User: My target is a DUF1684 domain-containing protein from a Flavobacteriales bacterium, possibly just one domain of it.

Target: MMLRGLIALLFIGKLFSAQAQASNEQWLTGLNAYWEEINAEYSDPMHSPLLAEDRSHFTELERFEPNSTFAVTAQFKAKKGKEFGMRTSTDRMPIYQTVGRLSFKINGKKYKLTAYRNVELGKQEEYANYYFVPFTDLTNGDDTYGGGRYIDLEGPLEKNVALDFNRAYNPYCAYNAKYSCPVPPSGNHLNIKVLAGVKMAHE

Starting minibinder, 71 residues: DEEAKEKLRRDRRRFVRRMLAFPEVTKEDIKEIKALVKEKLDADDVAGGREVLLEWKEKLDKKAEERKARQ

Predicted structure:
């Protein structure tokens, strides 16, 4: 009985390790598929924000190494705000709406971000559950674009929301100033270096 | 084929989302693009549907350059 118990404990330990590795492999597979799709878009003249010269040499976006520390579970508190004009890099102020607050931890420290929806886009059924999380952090202007980065969320947003900064991407304005891009609201600043997602080491 | 049509639906969906970066885009423009692409899909004309999106991309890029020249 004791010998079988010891063998079972050893097998249980191996099973937990294999399950953790498989879970990490599934996460990495999904993350790689996401960036393969984005890289394909940047190569495609239909979708690409790149200047034609830059696109002709494009292979892939520079990124931080995948880091599960920045793949968090946020607590979502729904709080529907009034419609407002969101500032952009141009005179345009597209109408957005606060949909709630995301509360999460990174290395034991608490952070919050507000999630938004584009009102006009959201009137269309196929975009009704698309949400937008613009943010700034301490990497902006150094390892990442100075104007901040974006995360898209697909809902419905429930009590616990996967918020993966490894999926953070650049506004198109990082590549061409002709675009009109939302400026992250000042309340969506993270006082930490978010060493995940897309990079932009220059400009 | 059905895989090619599904890819065109994804391309149209991404394109419409990207139109948000163009201040000249109207609600009517979005409706027009969706109707034109649907017409091509119904006719099994995937290449024609892609051409609709490319022509719109060129039009929007031209409008963005004209706006930049005024600023």
């Amino acid at each position: 009985m004791m010998l079988r118990g010891l063998i079972a404990l050893l097998f249980i330990g191996k099973l937990f390790s294999a399950q953790a590795q498989a879970s990490n492999e599934q996460w990495l597979t999904g993350l790689n598929a996401y960036w393969e799709e984005i890289n394909a878009e940047y190569s495609d003249p239909m979708h690409s924000p790149l200047l034609a010269e830059d696109r002709s040499h494009f292979t892939e976006l520079e990124r931080f190494e995948p880091n599960s520390t920045f793949a968090v579970t946020a607590q979502f508190k729904a709080k529907k705000g009034k419609e407002f004009g969101m500032r952009t890099s141009t005179d345009r102020m597209p109408i957005y709406q606060t949909v709630g607050r995301l509360s999460f931890k990174i290395n034991g420290k608490k952070y919050k971000l507000t999630a938004y929806r584009n009102v006009e886009l959201g009137k269309q059924e196929e975009y009704a559950n698309y949400y937008f999380v613009p943010f700034t952090d301490l990497t902006n202007g150094d390892d990442t674009y100075g104007g901040g980065r974006y995360i898209d969320l697909e809902g419905p947003l429930e009590k616990n929301v996967a918020l993966d900064f490894n999926r953070a991407y650049n506004p198109y304005c990082a590549y061409n100033a002709k675009y009109s891009c939302p400026v992250p609201p000042s309340g969506n600043h993270l006082n930490i270096k978010v060493l995940a997602g897309v990079k932009m080491a220059h400009e | 084929d059905e895989e090619a049509k599904e890819k065109l639906r994804r391309d149209r969906r991404r394109f419409v989302r990207r139109m948000l970066a163009f201040p000249e885009v109207t609600k009517e423009d979005i409706k027009e693009i969706k109707a034109l692409v649907k017409e091509k899909l119904d006719a099994d004309d995937v290449a024609g549907g892609r051409e609709v999106l490319l022509e719109w991309k060129e039009k929007l890029d031209k409008k963005a350059e004209e706006r930049k020249a005024r600023q």

What is the site like?

Model: It mixes acidic residues (E37, E41, D44, E126, D152) with tyrosines (Y127, Y130, Y172, Y179), and its loops also present M46, Q124 and K178. The binder meets it mainly through helices 1 and 3. All structures and outcomes here are computed rather than measured, with each edit's effect inferred from a predicted interface.

User: What does L53Y do?

Model: L53, in binder helix 3, rests against target M46. With tyrosine, predicted affinity is lower than for the starting design. There is no reliable pose, but the larger, more polar ring may fit poorly beside the methionine.

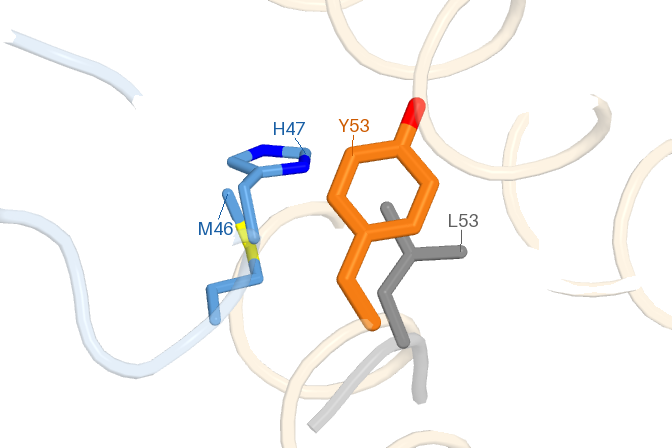
L53Y beside target M46 and H47, with the old side chain gray, the new one orange and target residues blue. Throughout, dashed lines are the polar contacts of just the one model drawn; the text follows the consensus of the predictions, so the two can differ.

User: And F15I?

Model: F15, in binder helix 1, only grazes target M46 and H47. Predicted affinity drops, and the binder's placement is uncertain. Such light contact hardly explains this; perhaps the ring supports the binder's own fold.

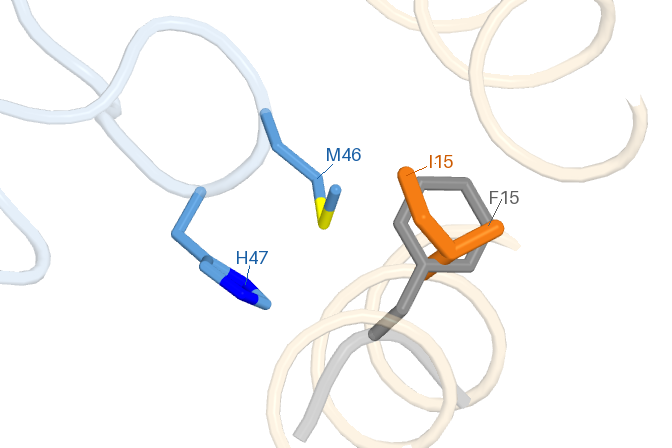
F15I laid onto the earlier design's pose, near target M46 and H47.

User: What about D11L/R14T?

Model: In binder helix 1, D11 touches target M46 and hydrogen-bonds to H47, while R14 forms salt bridges with target E37 and E41. This candidate has lower predicted affinity and no dependable pose. Leucine's side chain cannot hydrogen-bond and threonine has no charge, so either edit could be responsible.

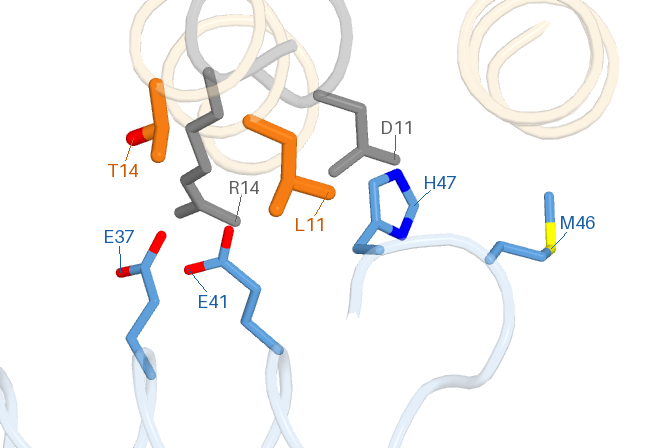
D11L/R14T with target E37, E41, M46 and H47.

User: How does R50N fare?

Model: Binder R50, in helix 3, pairs with target D44 and lies against M46. Asparagine lowers predicted affinity. Its contacts are unresolved, though a short, neutral side chain would presumably lack both the charge and the reach.

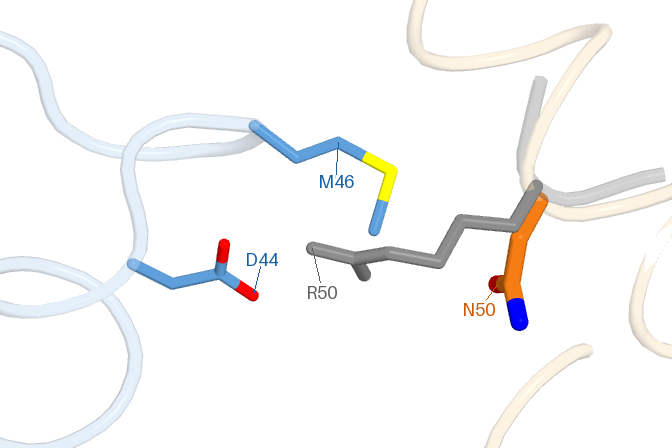
R50N with target D44 and M46.

User: What happens with M19L/K34F?

Model: Binder M19, in helix 1, has no consistent target contact. K34, in helix 2, hydrogen-bonds to target Q124 and forms a salt bridge with E126. Predicted affinity is about the same, so the starting sequence remains the best design so far. Binder L19 stays off the interface, while F34 nestles against target L121, Q124 and Y127, and several helix 1 contacts shift. The new packing may offset the lost polar bonds, although neither edit is tested alone.

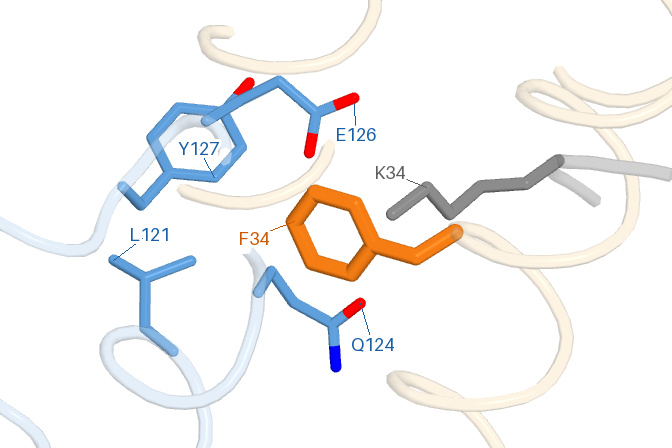
K34F with target L121, Q124, E126 and Y127.

User: And R13Q/E65A?

Model: Binder R13, in helix 1, lies against target Y127 and hydrogen-bonds to it through its own backbone. E65, in helix 3, just brushes target K178. The pair gives lower predicted affinity, without a trustworthy pose. Losing a positive charge near acidic target residues is a plausible cause, but E65A could also contribute.

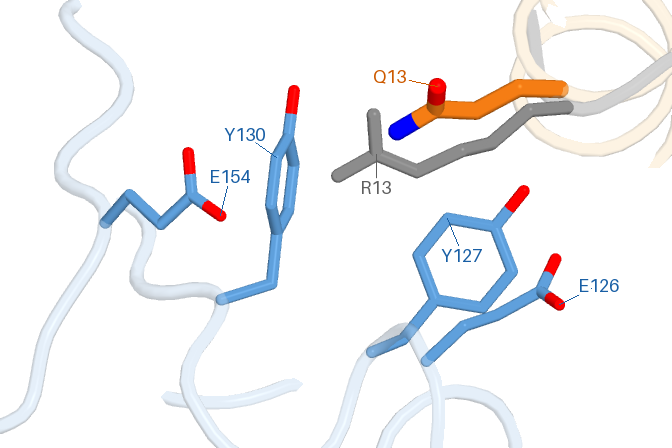
R13Q with target E126, Y127, Y130 and E154.

User: What does F22Y do?

Model: F22, in the loop after binder helix 1, leans on target Y179. Predicted affinity is higher, making this the best design so far, and F22Y is carried forward. Tyrosine keeps the same contact. Elsewhere, binder F15 settles against target M46, and binder E65 forms a salt bridge with target K178. The added hydroxyl has no evident partner, so the benefit may be indirect.

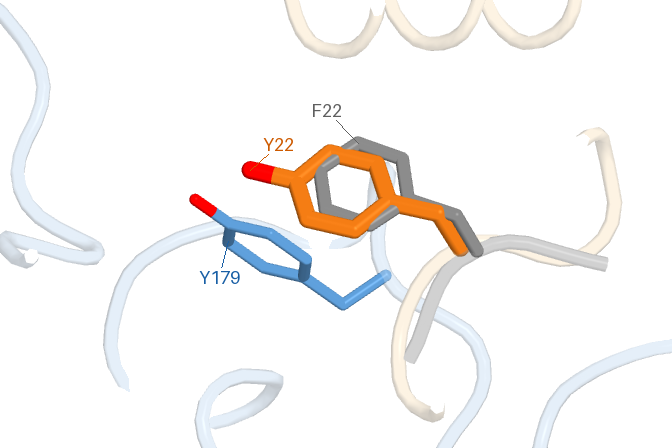
F22Y beside target Y179.

User: On that background, what about R14E/A64Q?

Model: Binder R14 pairs with target E37 and E41, and A64, in helix 3, touches target K178. Predicted affinity is far lower, and no clear pose emerges. Glutamate probably repels the acids that arginine attracted. That fits the decline with D11L/R14T, though neither candidate isolates position 14.

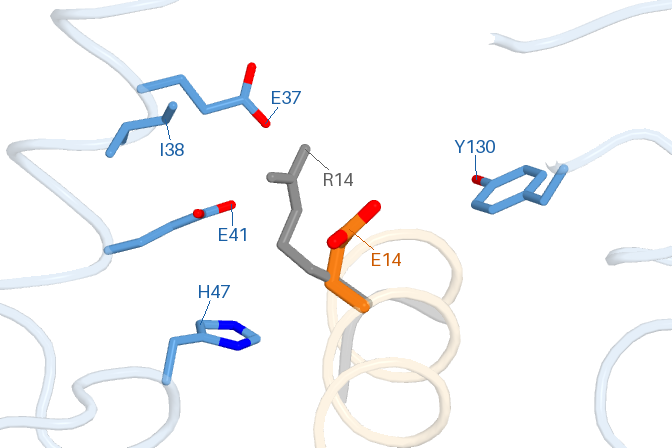
R14E with target E37, I38, E41, H47 and Y130.

User: How about V16Y/K57H?

Model: Binder V16, in helix 1, contacts target Y127. K57, in helix 3, lies along target M46 and hydrogen-bonds to the backbone of P45 and S48. Predicted affinity falls below that of the best design so far. With the pose uncertain, I can only suggest that tyrosine crowds its neighbour or that histidine cannot reach the target backbone.

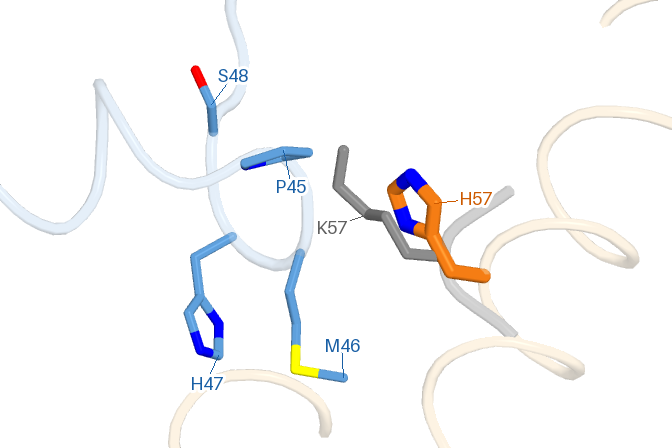
K57H with target P45, M46, H47 and S48.

User: And R18Y/R50H?

Model: Binder R18, in helix 1, forms a salt bridge with target E41, and both touches and hydrogen-bonds to Y172. Binder R50 still meets target D44 and M46. Replacing both leaves predicted affinity much lower, with no reliable placement. Removing positive charges from beside these acids likely hurts, but each edit's share is unknown.

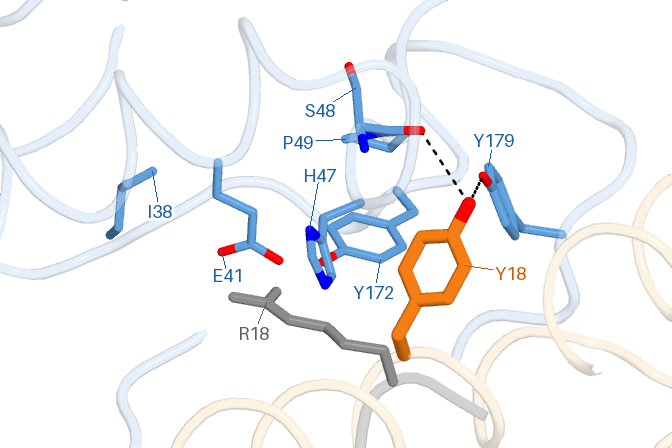
R18Y with nearby target residues, including E41, H47, Y172 and Y179.

User: What comes of D11L/D61S?

Model: Binder D11 sits against target M46 and H47, hydrogen-bonding to the latter, while D61, in helix 3, pairs with target K178. Here predicted affinity is far lower, and the new contacts cannot be assigned. Lost polar pairing is a reasonable explanation. Both candidates containing D11L fare worse, but each carries another edit.

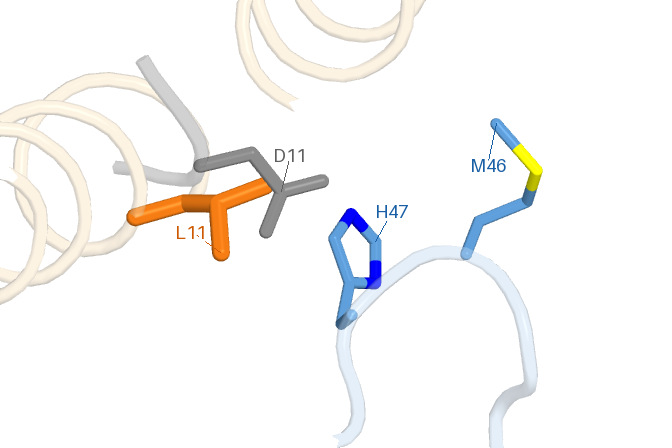
D11L beside target M46 and H47.

User: What about I30E?

Model: I30, in binder helix 2, scarcely reaches target Q124. Glutamate makes predicted affinity far higher, so I30E joins F22Y in the best design so far. E30 hydrogen-bonds to Q124, while binder R14, F15 and L20 lose packing against target E37, M46 and L121, respectively. A carboxylate probably suits the glutamine's amide better than a hydrocarbon does, though that bond may not explain so large a gain.

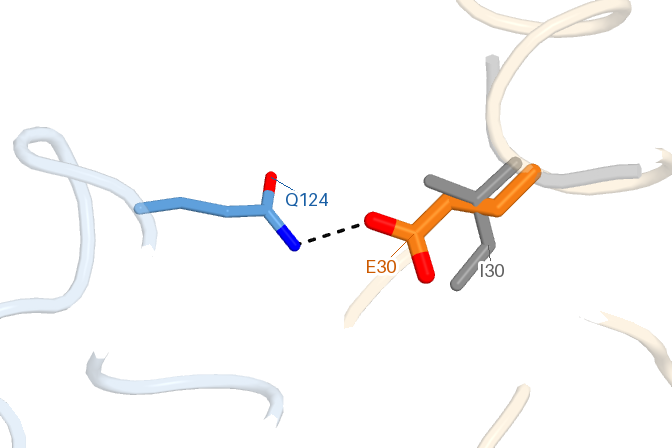
I30E beside target Q124.

User: And R17I/A21Q?

Model: Both are in binder helix 1. R17 touches and hydrogen-bonds to target Y130 and forms a salt bridge with D152. A21 contacts target Y179 and shares a backbone hydrogen bond with S180. Predicted affinity rises, and both edits are kept.

I17 lies against target Y127 and Y130. Q21 retains the S180 bond, touches target Y172 and C181, and hydrogen-bonds to the Y172 backbone. Binder R18 now pairs with target D152 and engages Y169, while binder D11 loses target H47 and binder R13 loses its backbone bond to Y127. A closer fit among the tyrosines may help, with R18 taking over the vacated acid, but neither edit can be credited alone.

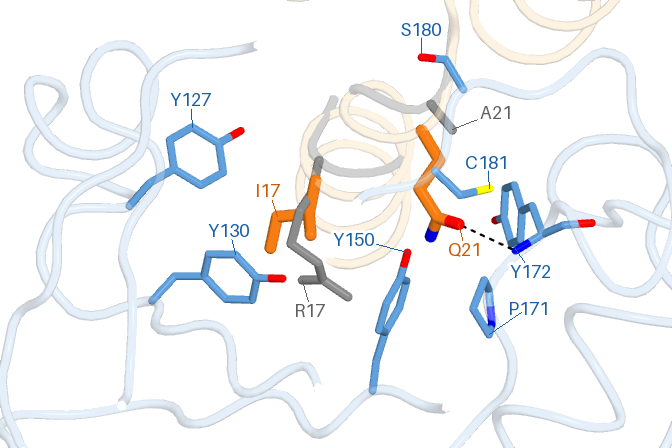
R17I/A21Q with nearby target residues, including Y127, Y130, Y172, S180 and C181.

User: How does R13K compare?

Model: Binder R13 now rests on target E126 and Y127, hydrogen-bonds to the E126 backbone and pairs with E154. Predicted affinity is essentially unchanged, so arginine stays. Lysine preserves the packing and salt bridge without the hydrogen bond, suggesting that a long, positive side chain is enough.

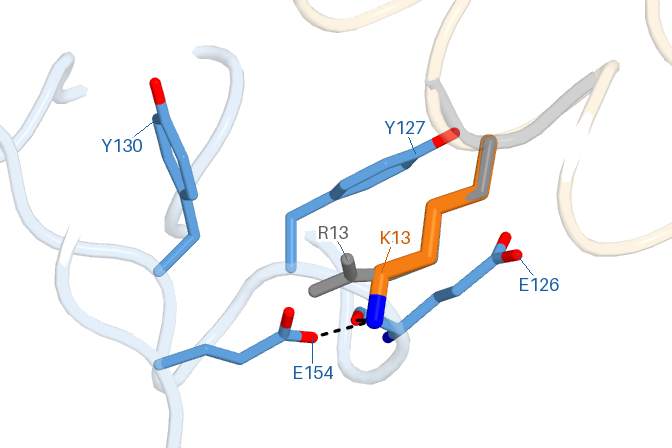
R13K with target E126, Y127, Y130 and E154.

User: And Y22R?

Model: Binder Y22 leans on target Y179, and its backbone hydrogen-bonds to target R92. Arginine sends predicted affinity far lower, leaving no dependable pose. Since phenylalanine and tyrosine both contact Y179, this position probably favors an aromatic ring. A positive charge near R92 may also be unwelcome.

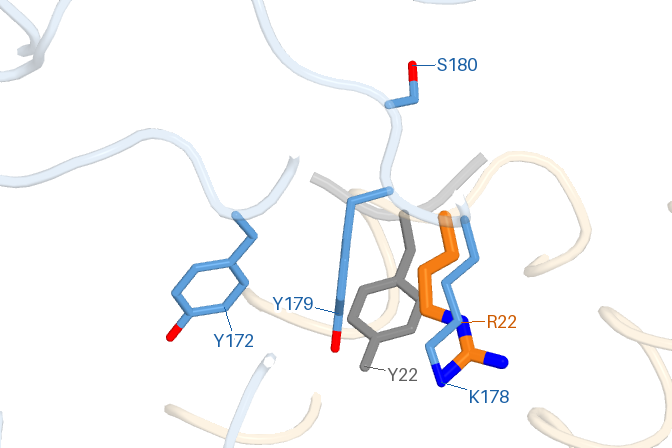
Y22R with target Y172, K178, Y179 and S180.

User: Which candidate is best overall?

Model: The one carrying R17I/A21Q/F22Y/I30E, whose predicted affinity is far higher than the starting design's and whose interface is modelled with confidence.

Its sequence: DEEAKEKLRRDRRRFVIRMLQYPEVTKEDEKEIKALVKEKLDADDVAGGREVLLEWKEKLDKKAEERKARQ

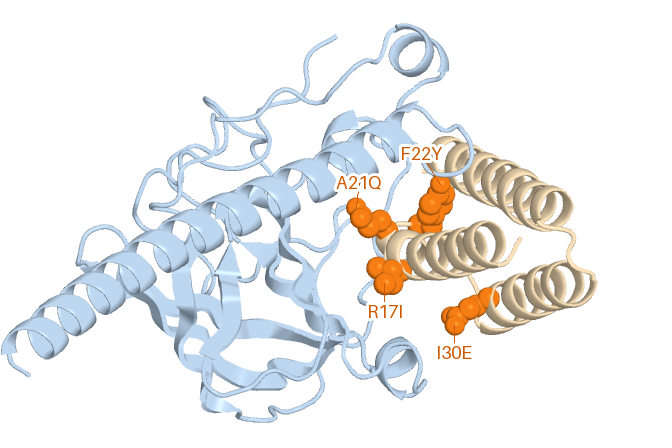
The final complex, with the target pale blue, the binder pale orange and side chains that differ from the start as orange spheres.

User: What does this target want from a binder?

Model: The predictions favor tyrosine at binder position 22 against target Y179, and glutamate at 30 facing target Q124. They also favor nonpolar isoleucine at 17 together with glutamine at 21 among the target's tyrosines.

Around these, they favor matched charges: long, positive side chains at binder positions 13, 14, 18 and 50 facing target acids, and aspartate at 61 facing target K178. Binder D11, F15, L53 and K57 appear worth keeping near target M46, as does binder V16 beside target Y127, though much of this evidence comes from paired edits. Position 13 accepts lysine, and 34 appears to tolerate phenylalanine.

The predictions argue against removing or reversing the matched charges, placing tyrosine at 53 or possibly 16, and trading the ring at 15 for isoleucine or the ring at 22 for arginine.